# Minibinder edits against a Gemmata winged helix protein

The target is a winged helix DNA-binding domain-containing protein from Gemmata.

Target sequence: MTDREKQPESEDAGRFAYEGLDPVLHSKARIGILTALATHPDGLSFADLTRLCSLTDGNLSRHLDTLAKTEDSKPALVKITKTFQNRRPLTTVVLTSSGRKRFREYLAHLEQVLHDAAEEADATDTAKGKTRPGLAGA

Starting binder sequence: PGSSSRSRRIRRILRAMMKELRSGLREFREYIREQEEAEERNPEYAESEGSELSELESPFLFLVIQSSADVIDVVLEMRKEERKRRKQ

This is the structural model for those sequences.
Amino acid sequence: MTDREKQPESEDAGRFAYEGLDPVLHSKARIGILTALATHPDGLSFADLTRLCSLTDGNLSRHLDTLAKTEDSKPALVKITKTFQNRRPLTTVVLTSSGRKRFREYLAHLEQVLHDAAEEADATDTAKGKTRPGLAGA
Amino acid sequence: PGSSSRSRRIRRILRAMMKELRSGLREFREYIREQEEAEERNPEYAESEGSELSELESPFLFLVIQSSADVIDVVLEMRKEERKRRKQ
Repeated sequence: MTDREKQPESEDAGRFAYEGLDPVLHSKARIGILTALATHPDGLSFADLTRLCSLTDGNLSRHLDTLAKTEDSKPALVKITKTFQNRRPLTTVVLTSSGRKRFREYLAHLEQVLHDAAEEADATDTAKGKTRPGLAGA
Repeated sequence: PGSSSRSRRIRRILRAMMKELRSGLREFREYIREQEEAEERNPEYAESEGSELSELESPFLFLVIQSSADVIDVVLEMRKEERKRRKQ
């Protein structure tokens, strides 16, 4: 005869783990930048990014610095290349291979949050719509 | 009309939106994965494939991603308010 092990109350903990959304990526501005770069794999100029993302030069510059930083175990999400074209500076930004993977994972995380919320809503409506009246009249 | 009727209508709209947004997110993730796979086959891939952008696809993708973030913020706020109601 063995003692019953207690049930972990935390089994539902983390079911809606949206709190684990990467704060570097979970930013309206940075999502827009990453979307533009993901749809242009060969890169975009700084000017193209300000236009596509509707950002000021200063705001875009700060967000690109954030995306270009490397941290201990996290490679940079973008690569910034500065060249000259017709004797004028040209700043080009490209999504790195690591950045593409991390952005895809972030999108998968968004999908999971939306899936869980939709399942919760479906269960609520299904319970109400599937509540069969008993044969109480009988 | 009870407030529960309006709340139910809002949940139905959000549910429908969430399902459409999930579909768009899935499509975009597949697009990104195809780029990853193409790059693995040819490290110089970034020049010729996946560089084409249609006006329809790009604005649509921006809409999907931005709307997903907004819907998630709404969902989080609704759960926060529901927790407050259960504690009262």

All structures and effects on binding described here come from a prediction model, not from measurements at the bench.

## Polar contacts along the two helices

Round 1 makes the binder edits R22L/R79G, and predicted binding is weaker. On the first helix, Leu22 keeps the arginine's contacts with the target's Leu114 and His115 and adds Glu111. On the second, Gly79 gives up both contact with the target's Phe16 and a salt bridge to Glu120, although the binder's Leu76 now reaches Phe16. Losing that side chain is the likelier cost, but the edits are not tested separately.

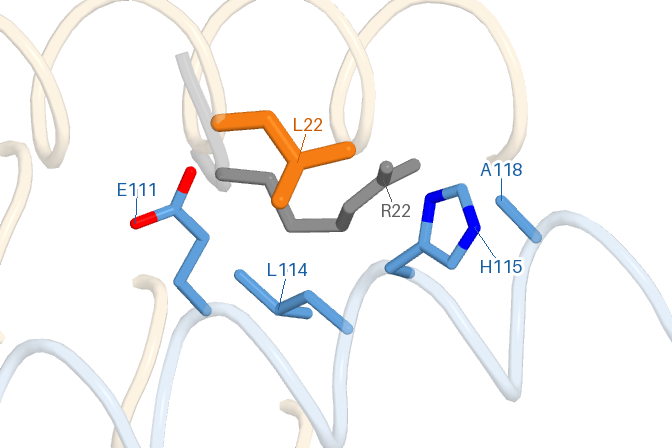
R22L is shown with the old side chain in gray, the new one in orange and the target's Glu111, Leu114, His115 and Ala118 in blue. Each close-up shows one of several predicted models, with close polar atoms joined by dashes; some don't hold up in repeat predictions, and the text doesn't count them.

With E39D/S68F in round 2, computed binding goes down. Glu39, on the first helix, has a hydrogen bond to the target's Ser97 and a salt bridge to Arg100; the shorter aspartate holds neither. Phe68, on the second helix, only grazes the target's Leu110 despite its bulk. The binder's Phe62 and Val75 also lose contacts while Ile72 gains one, suggesting a shifted fit that either edit could cause.

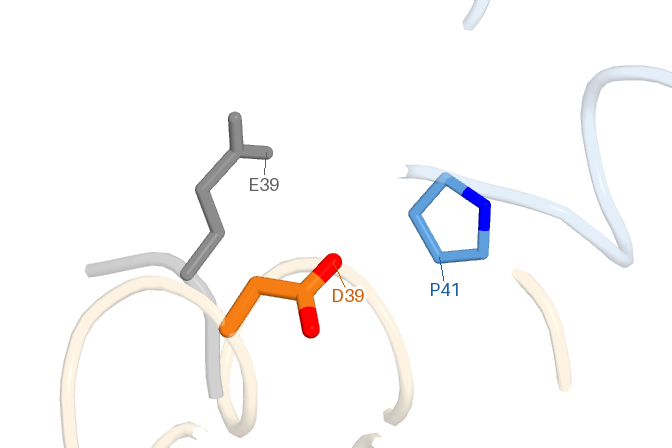
E39D is shown near the target's Pro41, with the old binder superimposed on the new pose.

Round 3 tries R79Y, which leaves predicted binding about the same. Tyrosine still lies against the target's Phe16 but cannot form the salt bridge to Glu120. That charge pair therefore seems dispensable, at least when a large side chain remains here.

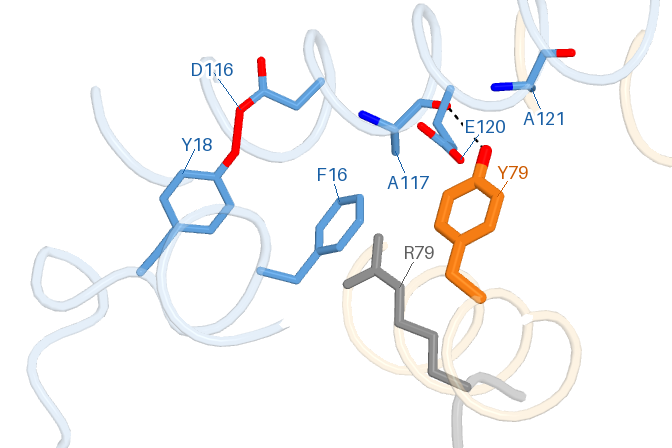
R79Y is shown among the target's Phe16, Tyr18, Asp116, Ala117, Glu120 and Ala121.

The R15M/L25I variant of round 4 is about as likely to bind as the parent sequence, by the model. Met15 trades salt bridges with the target's Asp122 and Asp125 for packing against Ala121 and Asp122. Further along the first helix, Ile25 keeps the target's Leu110 and exchanges Glu111 for Leu107. Both edits may be harmless, or their effects may cancel.

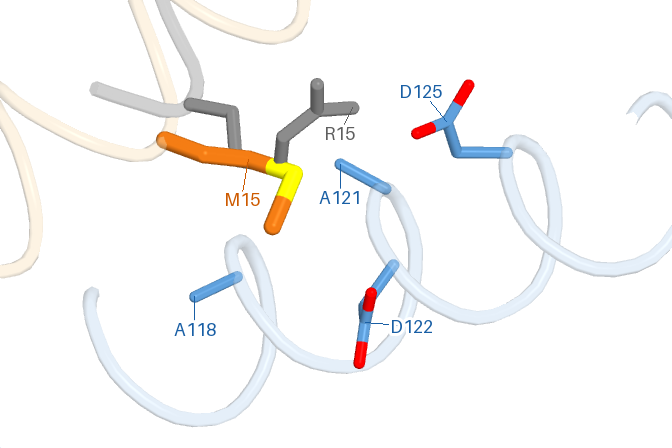
R15M is shown beside the target's Ala118, Ala121, Asp122 and Asp125.

In round 5, E39Q is predicted neither to stabilize nor to destabilize the complex. Glutamine loses the bonds to the target's Ser97 and Arg100, and merely brushes Pro41 and Arg100. Losing those bonds thus seems insufficient to explain round 2, which points instead to Phe68 or to something particular to aspartate.

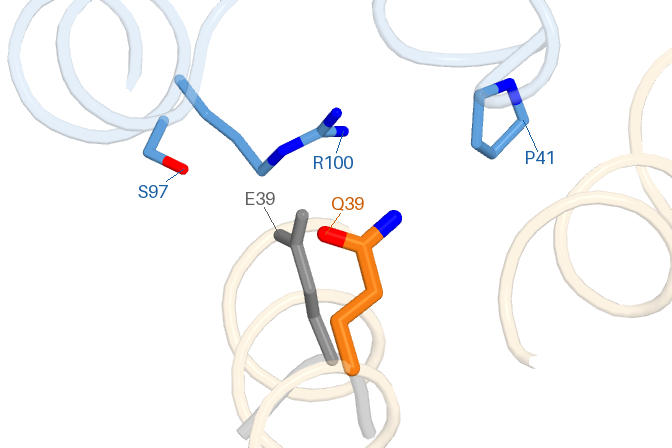
E39Q is shown with the target's Pro41, Ser97 and Arg100.

## Around the target's Ala117 and Pro41

Computed binding holds steady with V75M in round 6. Valine and methionine both rest against the target's Ala117 from the second helix, and the longer side chain finds no further partner.

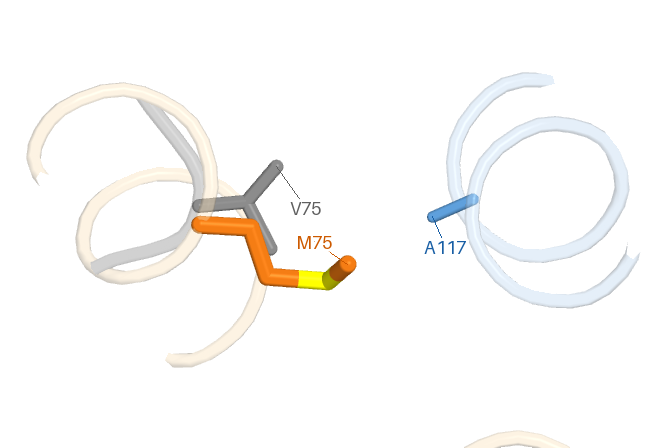
V75M is shown next to the target's Ala117.

Round 7 introduces A46S, and predicted binding is essentially unchanged. Ala46, in the loop between the binder's helices, only skims the target's Asp42, and serine makes no lasting contact. New contacts elsewhere, including a hydrogen bond from the binder's Arg79 to the target's Tyr18, bring no evident benefit.

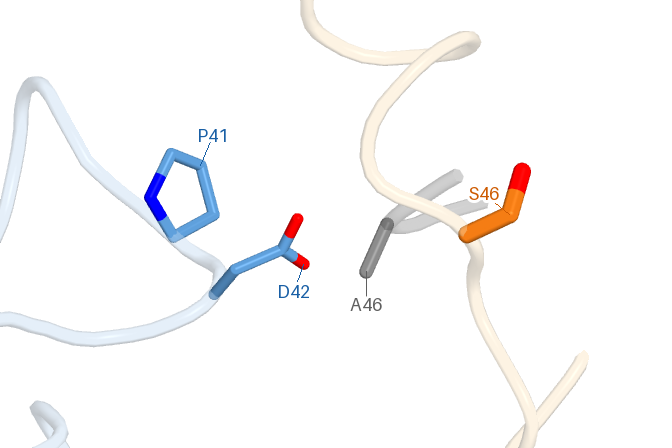
A46S is shown near the target's Pro41 and Asp42.

S7D/M18A, in round 8, leaves the binder no more or less likely to bind, by the model. Position 7, early in the first helix, stays clear of the target with either residue. Met18 covers the target's Leu114, Ala117 and Ala118, whereas alanine retains only Leu114. The methionine's extra reach appears to matter little, unless Asp7 compensates.

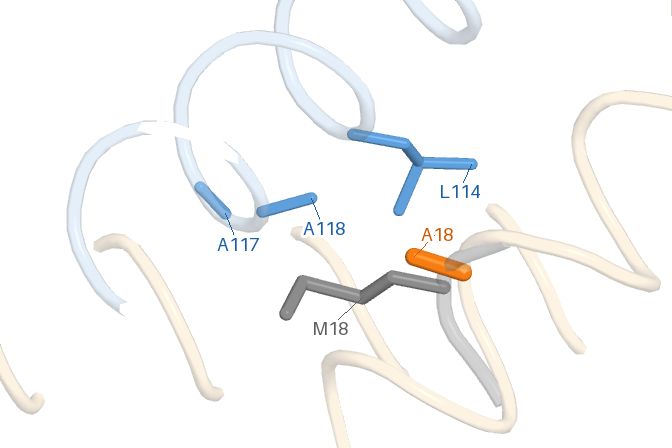
M18A is shown facing the target's Leu114, Ala117 and Ala118.

Round 9 tests R15A, and computed binding stays level. The salt bridges to the target's Asp122 and Asp125 disappear, leaving glancing contact with Ala118, Ala121 and Asp122. Together with round 4, this suggests that the bridges contribute little, as is common for charge pairs exposed to water.

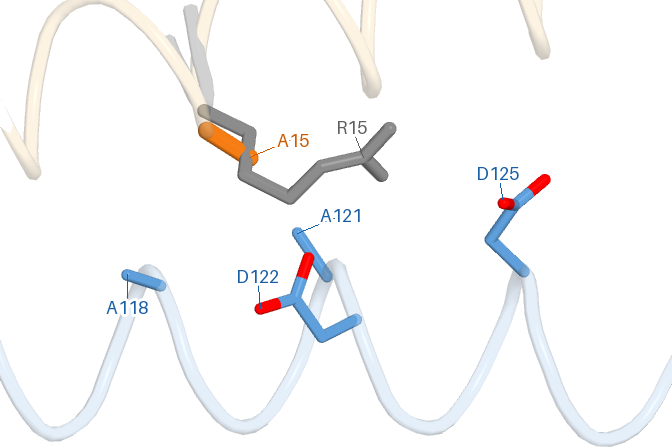
R15A is shown with the target's Ala118, Ala121, Asp122 and Asp125.

Predicted binding is similar after G50A in round 10. This loop glycine has only a faint contact with the target's Pro41, and alanine has none that persists, so little is at stake. No edit so far is carried forward.

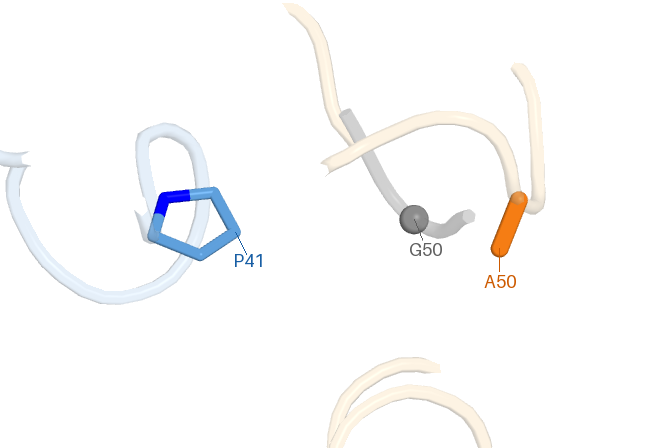
G50A is shown near the target's Pro41.

## The target's C-terminal helix and its neighbors

The edit in round 11, I72Q, is predicted to destabilize the complex. From the second helix, Ile72 sits against the target's Leu110, Val113 and Leu114. Glutamine keeps Leu110 and Val113, loses Leu114, reaches Leu21 and forms a hydrogen bond with His26. That bond probably does not repay the cost of burying a polar amide in a hydrophobic patch.

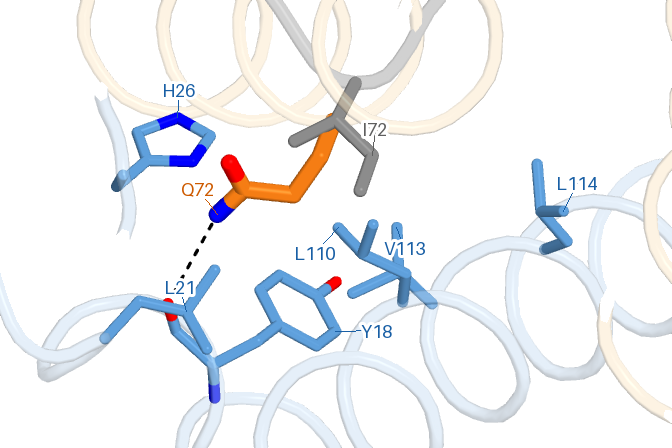
I72Q is shown among the target's Tyr18, Leu21, His26, Leu110, Val113 and Leu114.

Round 12 makes R11N, with no clear change in computed binding. Arg11, on the first helix, lies near the target's Lys128, another positive charge. Asparagine removes that pairing and lightly meets Asp125. Any repulsion is presumably weak between such flexible side chains.

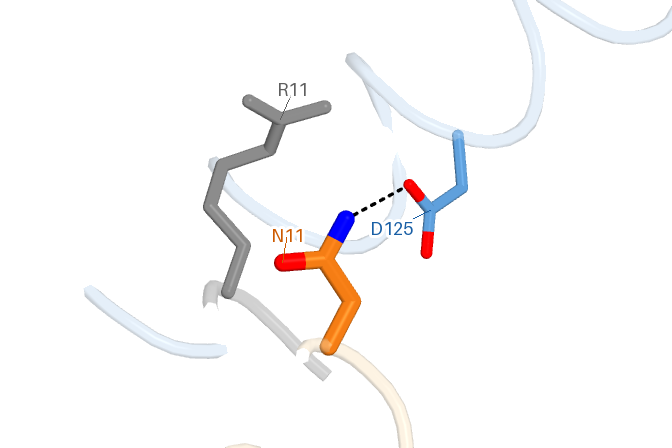
R11N is shown near the target's Asp125, with the old binder overlaid on the new pose.

Round 13 combines Q35F/R83E, and predicted binding is stronger. On the first helix, Gln35 hardly reaches the target's Pro41 and Arg100, while phenylalanine settles against both. A flat aromatic ring suits both a proline ring and the long arginine side chain. Position 83, on the second helix, makes no stable contact before or after. Phe35 is the more plausible contributor, but it is not isolated, and the change in charge could also matter. Both edits enter the parent sequence.

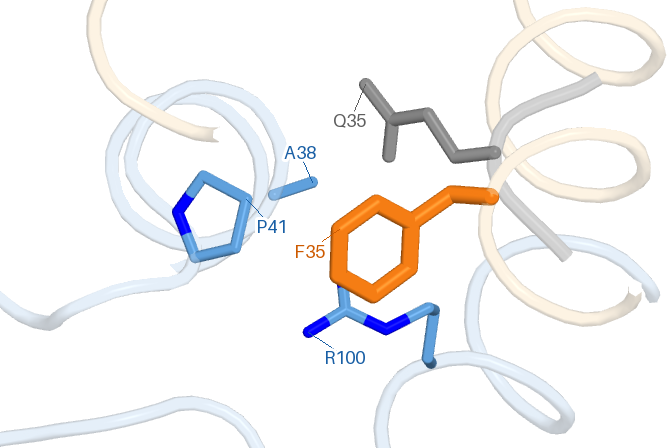
Q35F is shown with the target's Ala38, Pro41 and Arg100.

With I32Q in round 14, the binder is less likely to bind, by the model. Ile32, about a helical turn from Phe35, lies against the target's Arg100 and Arg104; glutamine keeps only Arg104. Although these partners are charged, their hydrocarbon stems probably suit a nonpolar neighbor better than an amide. Isoleucine stays.

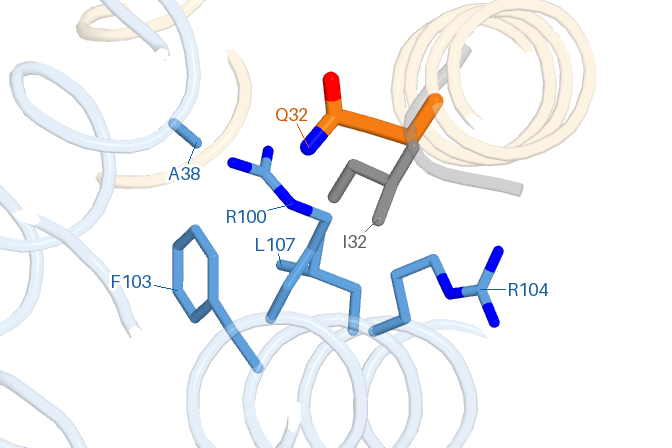
I32Q is shown among the target's Ala38, Arg100, Phe103, Arg104 and Leu107.

## Beside the target's Thr35 and Thr39

Computed binding goes up with F62A in round 15. Phe62, on the second helix, contacts the target's Gly32 and Thr35, and alanine keeps only Thr35. Around it, the binder's Leu61 gains the target's Thr35, Gln66 gains Ile31, and Ser51 forms a hydrogen bond to the backbone of Thr39. Other contacts fade, including that of the binder's Ile65 with Thr35. The ring may have been too bulky for the helix and loop to seat well. Ala62 joins the parent sequence.

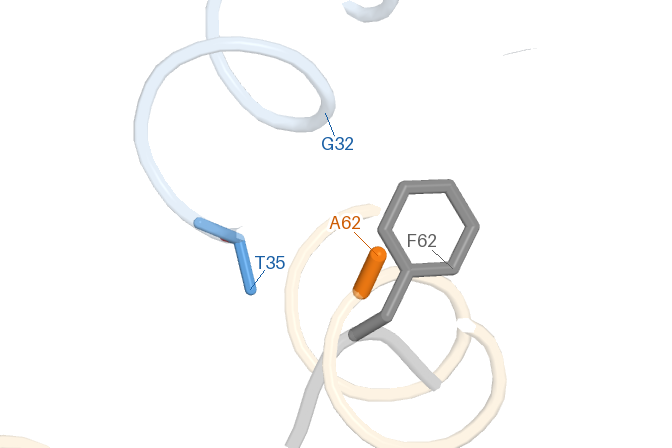
F62A is shown against the target's Gly32 and Thr35.

In round 16, L53F is predicted to stabilize the complex and is kept. This loop residue rests on the target's Thr39 as either leucine or phenylalanine, while the binder's Met18 loses contact with the target's Leu114. The ring may cover the threonine more fully, but the contacts alone do not explain the gain.

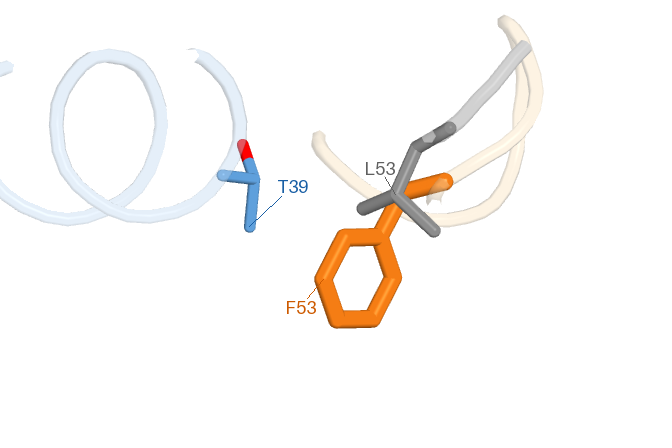
L53F is shown beside the target's Thr39.

## What the target favors

The best design carries Q35F/L53F/F62A/R83E. Its predicted binding is far stronger than that of the starting binder, and the model is confident in its interface.

Final binder sequence: PGSSSRSRRIRRILRAMMKELRSGLREFREYIREFEEAEERNPEYAESEGSEFSELESPFLALVIQSSADVIDVVLEMRKEEEKRRKQ

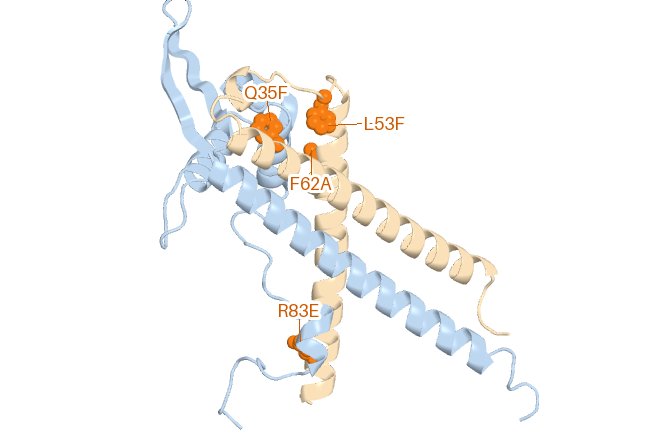
The final complex is shown with the target in pale blue, the binder in pale orange and the side chains that differ from the start as orange spheres.

The predictions favor nonpolar side chains at binder position 72, against the target's Leu110, Val113 and Leu114, and at position 32, against Arg100, Phe103 and Arg104. The binder's Leu25, Phe28 and Ile65 extend this hydrophobic core around the target's Leu107 and Leu110. Phe28 and Ile65 are never edited, nor are the salt bridges from the binder's Arg29, Glu36 and Asp70 to the target's Glu111, Arg104 and Lys28, so their importance is untested.

Around the core, the model prefers a small residue at binder position 62, facing the target's Thr35, and phenylalanine at 53, over Thr39. It probably also favors an aromatic ring at 35, against the target's Pro41 and Arg100, a gain seen only alongside R83E.

Tested edits that remove a salt bridge at binder position 15, 39 or 79 can leave computed binding unchanged, and the edits at 11, 46, 50 and 75 make little difference. The predictions argue against glutamine at 32 or 72, a bulky ring at 62, and the combinations R22L/R79G and E39D/S68F.